Biochemist: The target is a MutS_I domain-containing protein from Desulfonema magnum, possibly just one domain of it: MLLTVPPFPVKLVTRYNELKQEAPDCVLLMQVGAFMQVMNDDARAVSEITGLKLQMFGDADDPVVLGGFPKSGMDKYVGRLVRAGRSVAIAPPG

The binder is a nanobody, starting from this sequence: QVQLQESGGGLVQAGGSLRLTCALSERTDSIYSMGWFRQPPGKEREFVASLRWSDGSTHYTDSVKGRFTISRDNAENTLYLQMNSLKTEDTAVYYCAAYKRTVGTFGILRNYWGQGTQVTVSS

Predicted complex (target, then binder):
């Protein structure tokens, strides 16, 4: 049984993972347009700390877990992550 | 790179006061915020209070509001936590934390921790 999960651009996942290698101990916030995105383990961490809603993309057996929030909300989300004791990496649009 | 040293912990009776001090190794313009966390016996480390370096704004966990005050000295190299009306549930190891902006491929807020100071509140 295949659950219907929307496809997700491999290019964005690859970019996120490349940046994550430079700050593996940080929650990485990657800017895509007007939004900040978090993926996979970072998305789960941000959701647990802040209540951010998550979406799943790709294969049902190995999905990309994605969260996003408007860049205008950056201070709110960064503040909550800091108060939860997390280091944060902020990647500008590339 | 940032070194933090806490002091001022000890044994105090419930209703008493203590003042914790956290010394930075050196002043730096790259501090985003500093704060206090605590780890009660057998529990996970939890947030207590924070001070944003740019504007001095503060945040407190609900259980300490009105009793604890976070502040800094004029030289911005010392952080304080004034703890009044102490309760037995405030017993914990208190850690100072600093969040520093670091230069790299992108902006990073990296946390640094002190070694902790024990606060014990007896009934």
């Amino acid at each position: 049984m295949l659950l219907t999960v929307p496809p997700f651009p491999v290019k964005l996942v690859t970019r996120y993972n490349e940046l994550k290698q430079e700050a593996p101990d940080c929650v990485l916030l990657m800017q895509v347009g007007a939004f900040m995105q978090v993926m996979n383990d970072d998305a789960r961490a941000v959701s647990e700390i802040t209540g951010l809603k998550l979406q799943m993309f790709g294969d049902a057996d190995d999905p990309v877990v994605l969260g996003g929030f408007p860049k205008s909300g950056m201070d709110k989300y960064v503040g909550r992550l800091v108060r939860a004791g997390r280091s944060v990496a902020i990647a500008p649009p590339g | 790179q940032v070194q933090l040293q806490e002091s001022g912990g000890g044994l105090v009776q419930a209703g008493g006061s203590l003042r914790l001090t956290c010394a930075l190794s050196e002043r730096t313009d790259s501090i985003y915020s500093m704060g206090w966390f605590r780890q009660p016996p057998g529990k996970e480390r939890e947030f207590v209070a924070s001070l944003r370096w740019s504007d001095g704004s503060t945040h407190y966990t609900d259980s300490v509001k009105g009793r604890f005050t976070i502040s800094r000295d004029n030289a911005e190299n010392t952080l304080y936590l004034q703890m009044n009306s102490l309760k037995t549930e405030d017993t914990a190891v208190y850690y100072c934390a600093a969040y520093k902006r670091t230069v790299g491929t992108f902006g990073i807020l990296r946390n640094y921790w002190g070694q902790g100071t024990q606060v014990t509140v007896s009934s």

Where does it sit?

Structural biologist: Against the target strand running from Val88 to Ala91, and on nearby helices and loops. Numbering is sequential along each chain, with no antibody scheme. In the binder's CDR3 loop, Gly107 and Leu109 form backbone hydrogen bonds with that strand, flanked by contacts from Tyr99, Thr105, Phe106, Arg110 and Asn111. CDR2 and the framework meet the target around Arg83. All structures and outcomes here are computed, and none has been checked by experiment.

Biochemist: Call the best design so far the template. How does a candidate with Leu109→His and Asn111→Phe compare?

Structural biologist: Predicted affinity falls sharply. In the template, Leu109 bonds to target Val88, and Asn111 to target Gly85 and Ser87. The candidate cannot be placed reliably, so there are no new contacts to interpret, and neither substitution can be blamed alone.

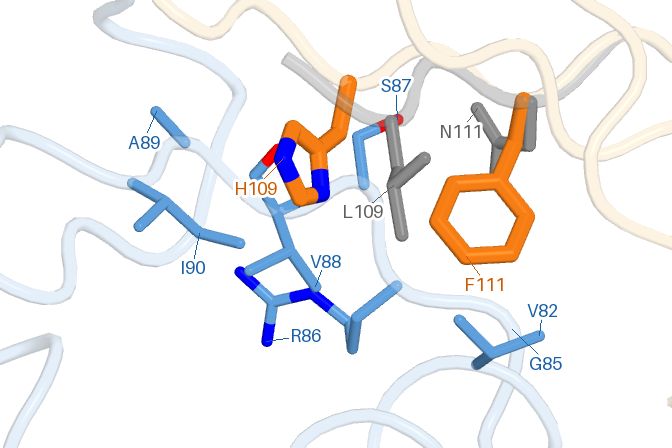
Leu109→His and Asn111→Phe overlaid on the template's pose, with old side chains gray, new ones orange and target residues, including Gly85, Ser87 and Val88, blue. These views use one predicted model apiece and draw its polar contacts as dashes; the text counts only contacts that most of the models share.

Biochemist: What about Leu109→Phe by itself?

Structural biologist: It scores below the template. The backbone bond survives, the ring adds packing against target Val88 and Ile90, and binder Tyr32 now rests on target Val78. Those gains don't explain the decline, but they show that more contact need not mean a better design.

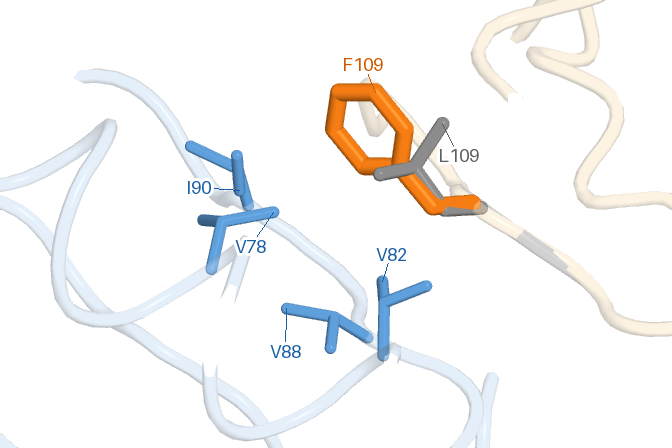
Leu109→Phe beside target Val78, Val88 and Ile90.

Biochemist: And Leu109→Val with Ser33→Pro in CDR1?

Structural biologist: The modelled interaction gets much weaker. Valine keeps the backbone bond, but position 33 loses its faint contact with target Val82, and binder Tyr99 leaves target Gly85. Either a shorter side chain or a rigid proline might alter how the loops sit.

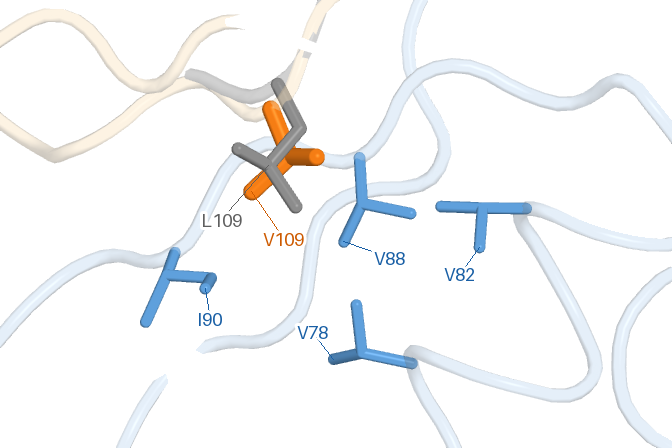
Leu109→Val beside target Val78, Val82 and Val88.

Biochemist: What happens with Tyr32→Arg in CDR1 and Leu109→Pro?

Structural biologist: That pair is expected to hurt badly. Tyr32 only grazes target Val78 and Val82 in the template, and the candidate has no dependable pose. Proline lacks a backbone amide hydrogen, so it may disrupt pairing with target Val88, though the arginine could also contribute.

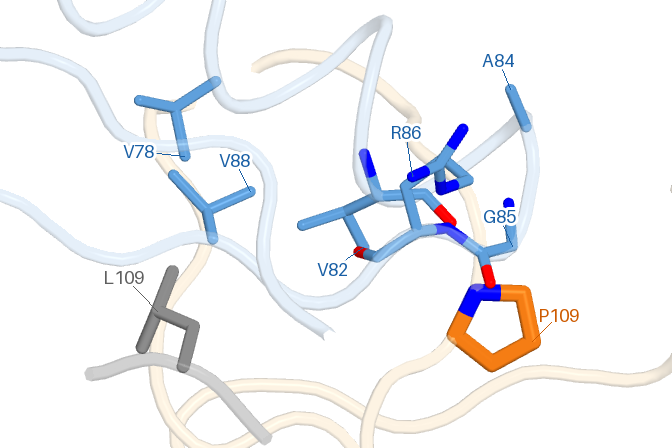
Leu109→Pro overlaid on the template's pose, near target Val82 and Val88.

Biochemist: Take Ser50→Tyr in CDR2 together with Phe106→Val.

Structural biologist: Predicted affinity falls. Tyr50 packs against target Arg83, which serine hardly reaches. However, Phe106 spreads over target Leu19, Glu22, Ala23 and Ala89 through Ala91, whereas valine retains only Ala91. Binder Ile108 picks up Ala23. Lost packing may matter, but the tyrosine's effect can't be separated from it.

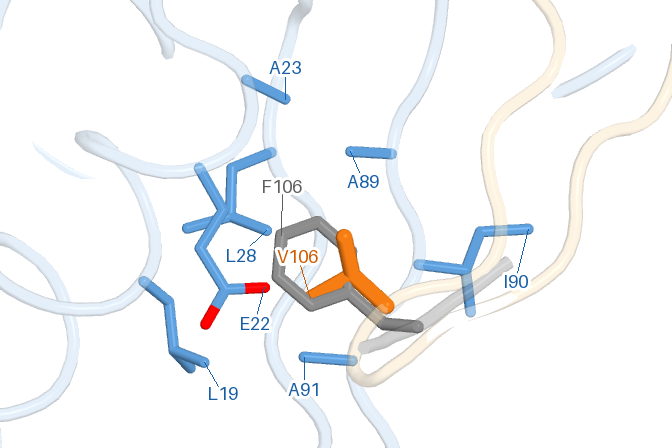
Phe106→Val among target Leu19, Glu22, Ala23 and Ala91.

Biochemist: How do Phe106→Leu and Asn111→Ile fare?

Structural biologist: The modelled interaction gets much stronger, and this candidate becomes the template. Leu106 keeps only the contact with target Ala91. Ile111 trades asparagine's side-chain hydrogen bonds for packing against target Gly85, while its backbone still bonds to Ser87. Binder Tyr99 gains a bond to the target's Arg86 backbone. Nonpolar packing at 111 may be favorable because burying an amide costs it its water, but either substitution could be responsible.

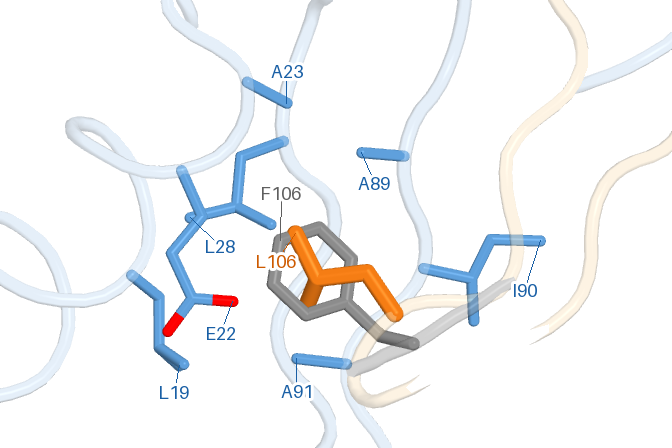
Phe106→Leu among target Leu19, Leu28 and Ala91.

Biochemist: From there, what does Arg110→Tyr do?

Structural biologist: It is expected to hurt. Arginine forms a salt bridge with target Asp25, while tyrosine lies against target Cys26 and Ser87. That neutral packing apparently fails to replace the charge pair.

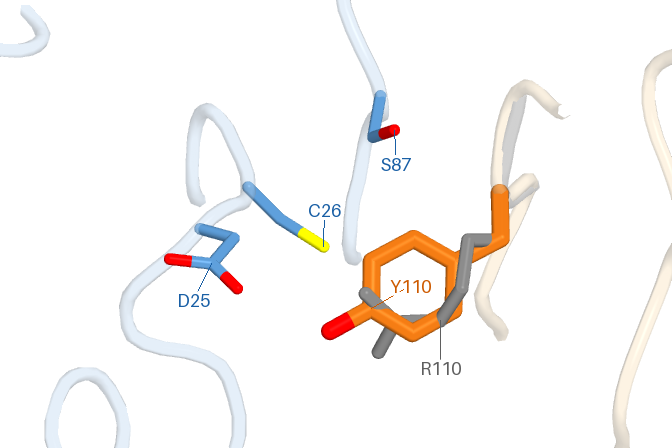
Arg110→Tyr near target Asp25, Cys26 and Ser87.

Biochemist: And His59→Tyr in CDR2 with Tyr99→Arg?

Structural biologist: This candidate scores far below the template. Position 59 loses its packing against target Arg83. Arg99 still touches target Val82, but gives up tyrosine's packing on Arg86 and its bonds to both residues' backbones, and the binder shifts. A positive charge may be unwelcome near these target arginines.

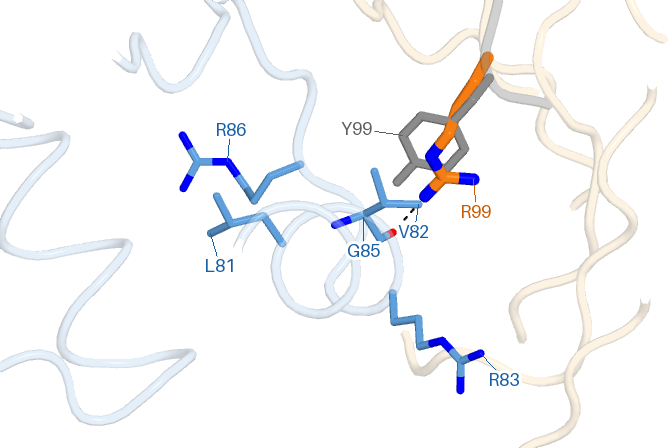
Tyr99→Arg near target Val82, Arg83 and Arg86.

Biochemist: What about Ser33→Ala with Tyr99→Ile?

Structural biologist: Predicted affinity rises, and both substitutions enter the template. Ala33 has no persistent target contact, while Ile99 keeps the packing against target Val82 without tyrosine's hydrogen bonds. Elsewhere, binder Leu106 gains target Leu19 and Leu28, and Ile111 gains target Arg86. The pair may let CDR3 settle more snugly.

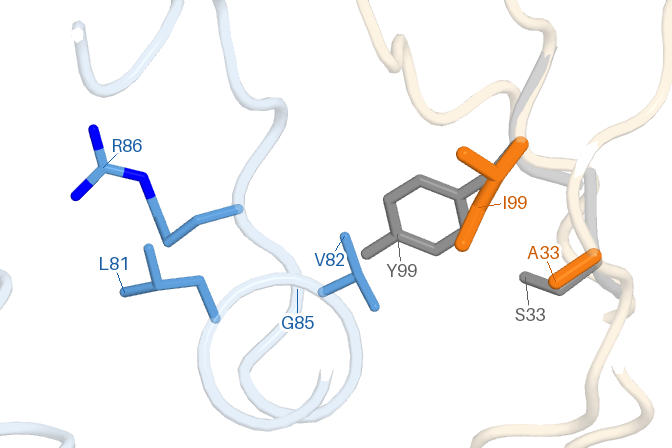
Tyr99→Ile and Ser33→Ala with target Leu81, Val82, Gly85 and Arg86.

Biochemist: How does Ile111→His compare?

Structural biologist: It scores about level, so isoleucine stays. Histidine retains packing against target Gly85 and Arg86, and both touches Val82 and bonds to its backbone, but loses the Ser87 bond. Binder His59 gains a bond to target Arg83, while Leu106 loses target Leu28. The gains and losses may cancel.

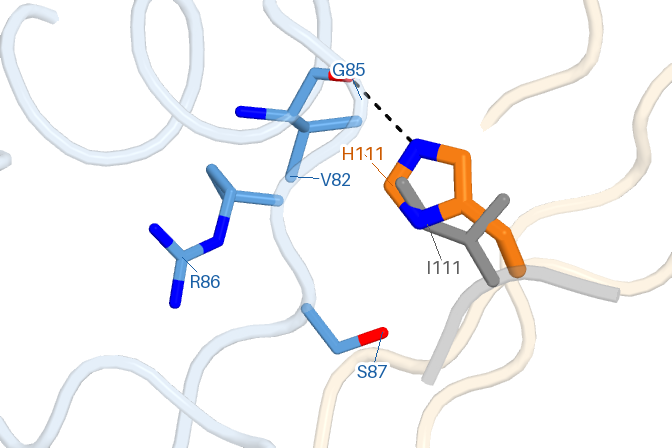
Ile111→His beside target Val82, Gly85, Arg86 and Ser87.

Biochemist: And Ile111→Tyr?

Structural biologist: Predicted affinity falls steeply. Tyrosine keeps isoleucine's contacts and adds packing and a hydrogen bond at target Val82, while binder Leu106 loses target Leu19. The larger ring might displace the loop, but the contacts don't account for so large a drop.

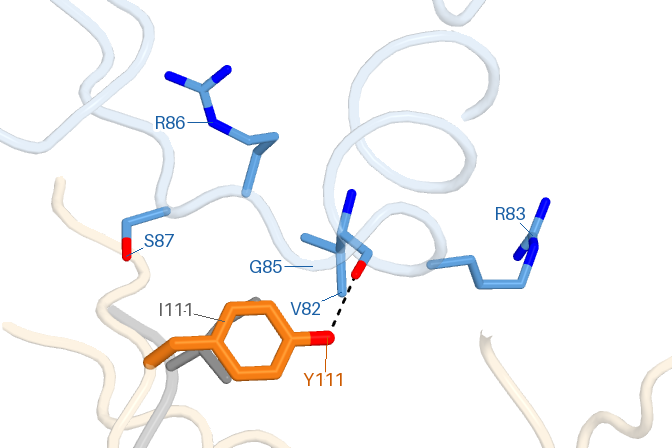
Ile111→Tyr beside target Val82, Gly85, Arg86 and Ser87.

Biochemist: What does Gly107→Pro do?

Structural biologist: The modelled interaction is essentially unchanged, and the template keeps glycine. The backbone bond to target Ile90 persists, suggesting that position 107 supplies the carbonyl, since proline cannot donate. Binder Leu106 gains target Glu22 and Ile108 gains target Cys26, without evident benefit.

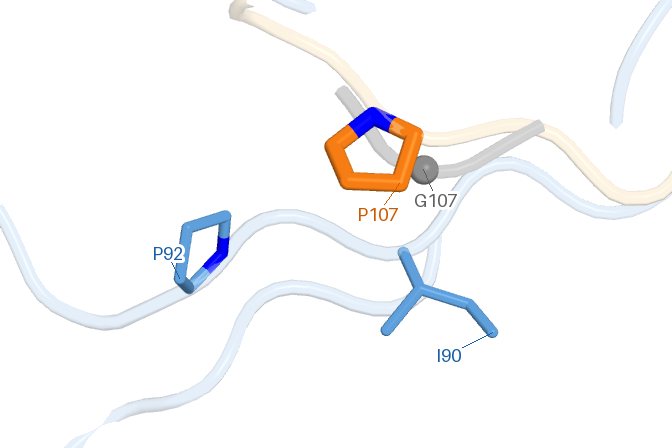
Gly107→Pro next to target Ile90 and Pro92.

Biochemist: And Thr105→Ile?

Structural biologist: Predicted affinity holds steady, and threonine remains. In this template, threonine only brushes target Glu22 and Pro92. Isoleucine does likewise and skims Leu19, probably burying too little surface to matter.

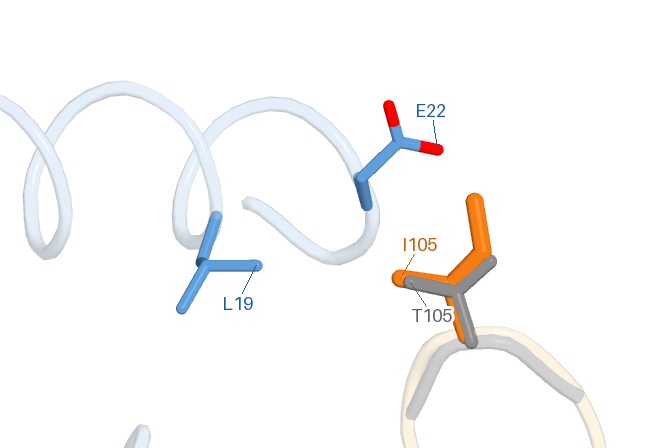
Thr105→Ile near target Leu19 and Glu22.

Biochemist: How about Leu106→Thr with Leu109→Asn?

Structural biologist: They are expected to hurt greatly. The template's Leu106 lies against target Leu19, Leu28 and Ala91, and Leu109 pairs with target Val88, but no trustworthy pose emerges for the candidate. Polar side chains plausibly suit this hydrophobic surface poorly.

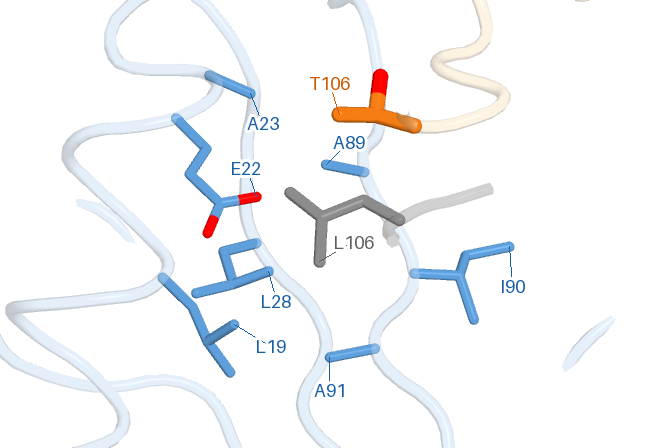
Leu106→Thr overlaid on the template's pose, among target Leu19, Leu28 and Ala91.

Biochemist: What comes of Thr105→Tyr and Ile111→Trp?

Structural biologist: The modelled interaction gets weaker. Tyr105 bonds to target Arg15 and packs against Leu19 and Pro92. Trp111 adds packing and a bond at target Val82, and binder Arg110 gains target Ser87. Yet binder Leu106 loses both Leu19 and Leu28, so the rings may make their contacts at the expense of the existing fit.

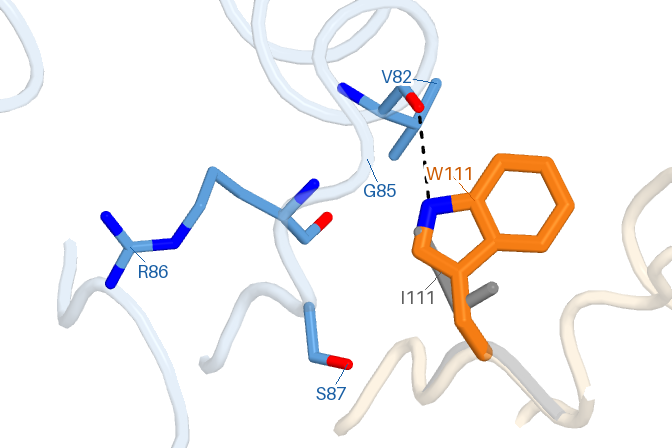
Ile111→Trp beside target Val82, Gly85, Arg86 and Ser87.

Biochemist: And Gly56→Asp in CDR2 with Leu106→Phe?

Structural biologist: The candidate scores below the template. Neither residue at 56 makes lasting contact with the target. Phenylalanine keeps target Leu19 and Leu28, adds Glu22, Ala23 and Ala89, and loses Ala91, while binder His59 gains a bond to target Arg83. Leucine may fit better despite touching less, although an indirect effect of the aspartate is possible.

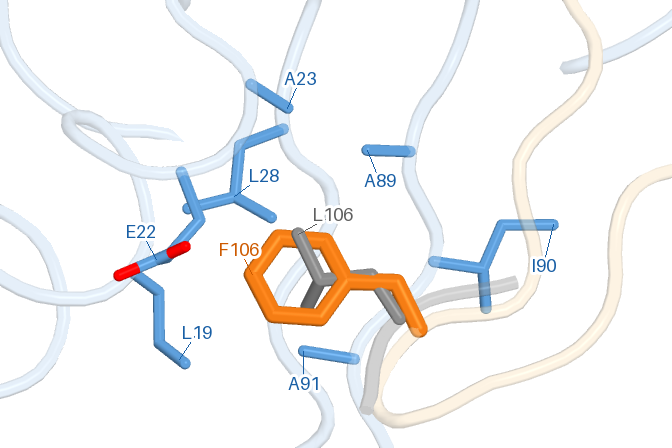
Leu106→Phe among target Leu19, Leu28, Ala89 and Ala91.

Biochemist: What about Arg110→Ser?

Structural biologist: Predicted affinity falls a long way. The salt bridge to target Asp25 disappears, serine sits against target Ala89, and the binder adopts another pose. Together with the tyrosine result at 110, this suggests that the charge pair helps position CDR3.

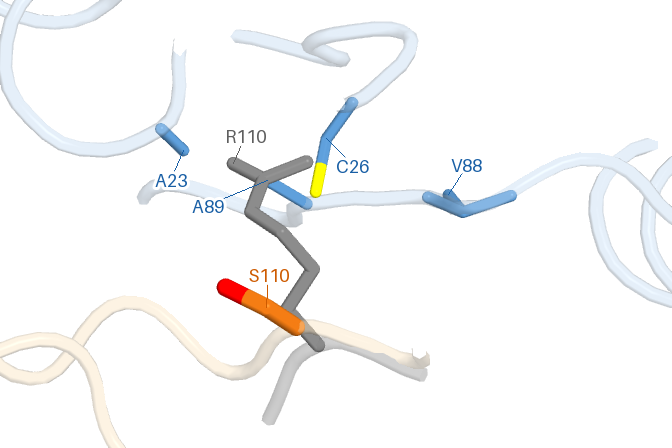
Arg110→Ser with the template overlaid on the candidate's pose, near target Ala23, Cys26 and Ala89.

Biochemist: How does Gly107→Ile fare?

Structural biologist: It scores above the template and replaces it. The backbone bond to target Ile90 remains, and binder Leu106 loses target Leu28, so the contacts don't explain the gain. Isoleucine favors an extended backbone and may prepare the loop for strand pairing in a way that neither flexible glycine nor proline does.

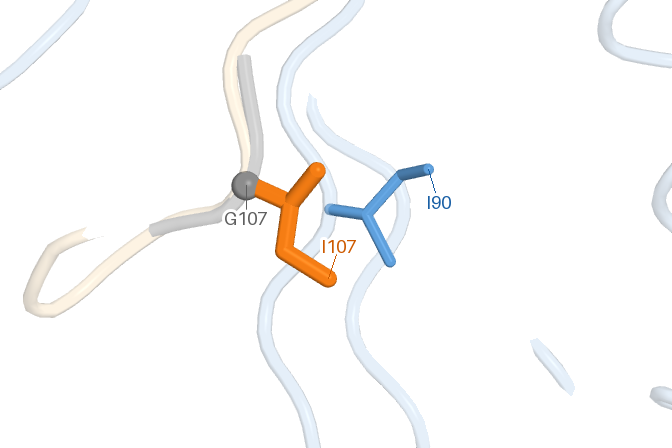
Gly107→Ile next to target Ile90.

Biochemist: And Thr105→Ser with Leu109→Ser?

Structural biologist: The modelled interaction weakens. Ser105 hydrogen-bonds to target Glu22, which threonine packs against in this template, and Ser109 preserves the backbone bond to target Val88. Leucine's side chain may support the loop in a way these contacts don't reveal, though the two substitutions aren't separated.

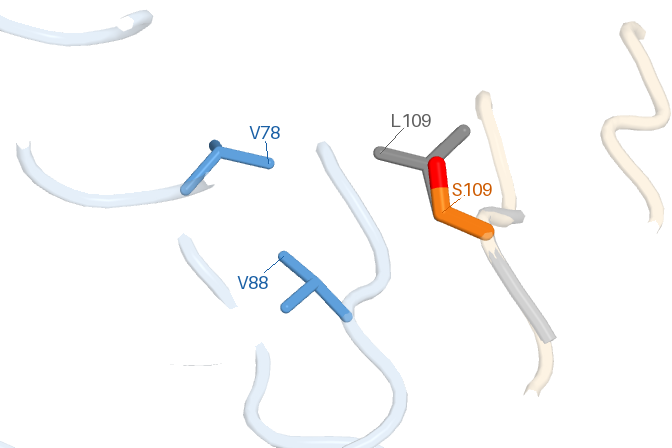
Leu109→Ser beside target Val78 and Val88.

Biochemist: Which design comes out best overall?

Structural biologist: The one carrying Ser33→Ala, Tyr99→Ile, Phe106→Leu, Gly107→Ile and Asn111→Ile. Its predicted affinity is far above the starting design's, and its interface is modelled with confidence. Its sequence is: QVQLQESGGGLVQAGGSLRLTCALSERTDSIYAMGWFRQPPGKEREFVASLRWSDGSTHYTDSVKGRFTISRDNAENTLYLQMNSLKTEDTAVYYCAAIKRTVGTLIILRIYWGQGTQVTVSS

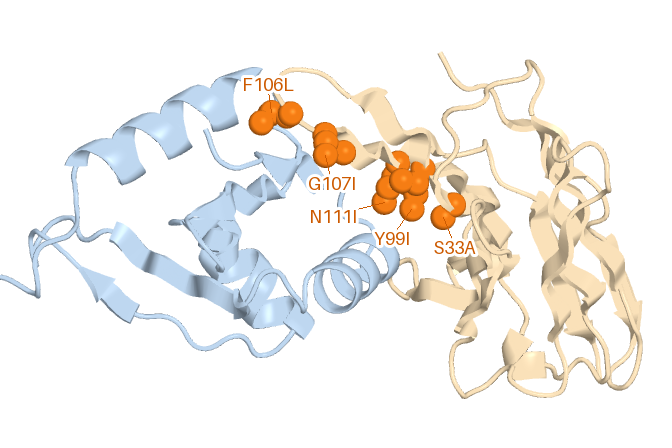
The whole final complex, with the target pale blue, the binder pale orange and side chains that differ from the start as orange spheres.

Biochemist: So what does this target want from a binder?

Structural biologist: The predictions favor a CDR3 that pairs with the target's strand, through backbone bonds from binder 107 to Ile90 and from binder 109 to Val88. Isoleucine does best at 107. Leucine is preferred at 109, where every candidate replacing it scores lower, although only phenylalanine is tested alone. Next door, Arg110 supplies the positive charge for target Asp25.

Around that pairing, they favor medium-sized aliphatic side chains: Leu106 against target Leu19 and Ala91, Ile99 against Val82, and Ile111 against Val82, Gly85 and Arg86. Each arrives in a double substitution, so individual credit is uncertain, and histidine does about as well at 111. Binder Phe37, Phe47 and His59 cover target Arg83, while position 105 accepts threonine or isoleucine.

The predictions argue against removing the salt bridge or putting large aromatic rings at 111. Less directly, they disfavor arginine at 99, polar residues at 106 and 109, and proline at 109. Extra contacts alone are a poor guide here, since several candidates touch more of the target and still have lower predicted affinity.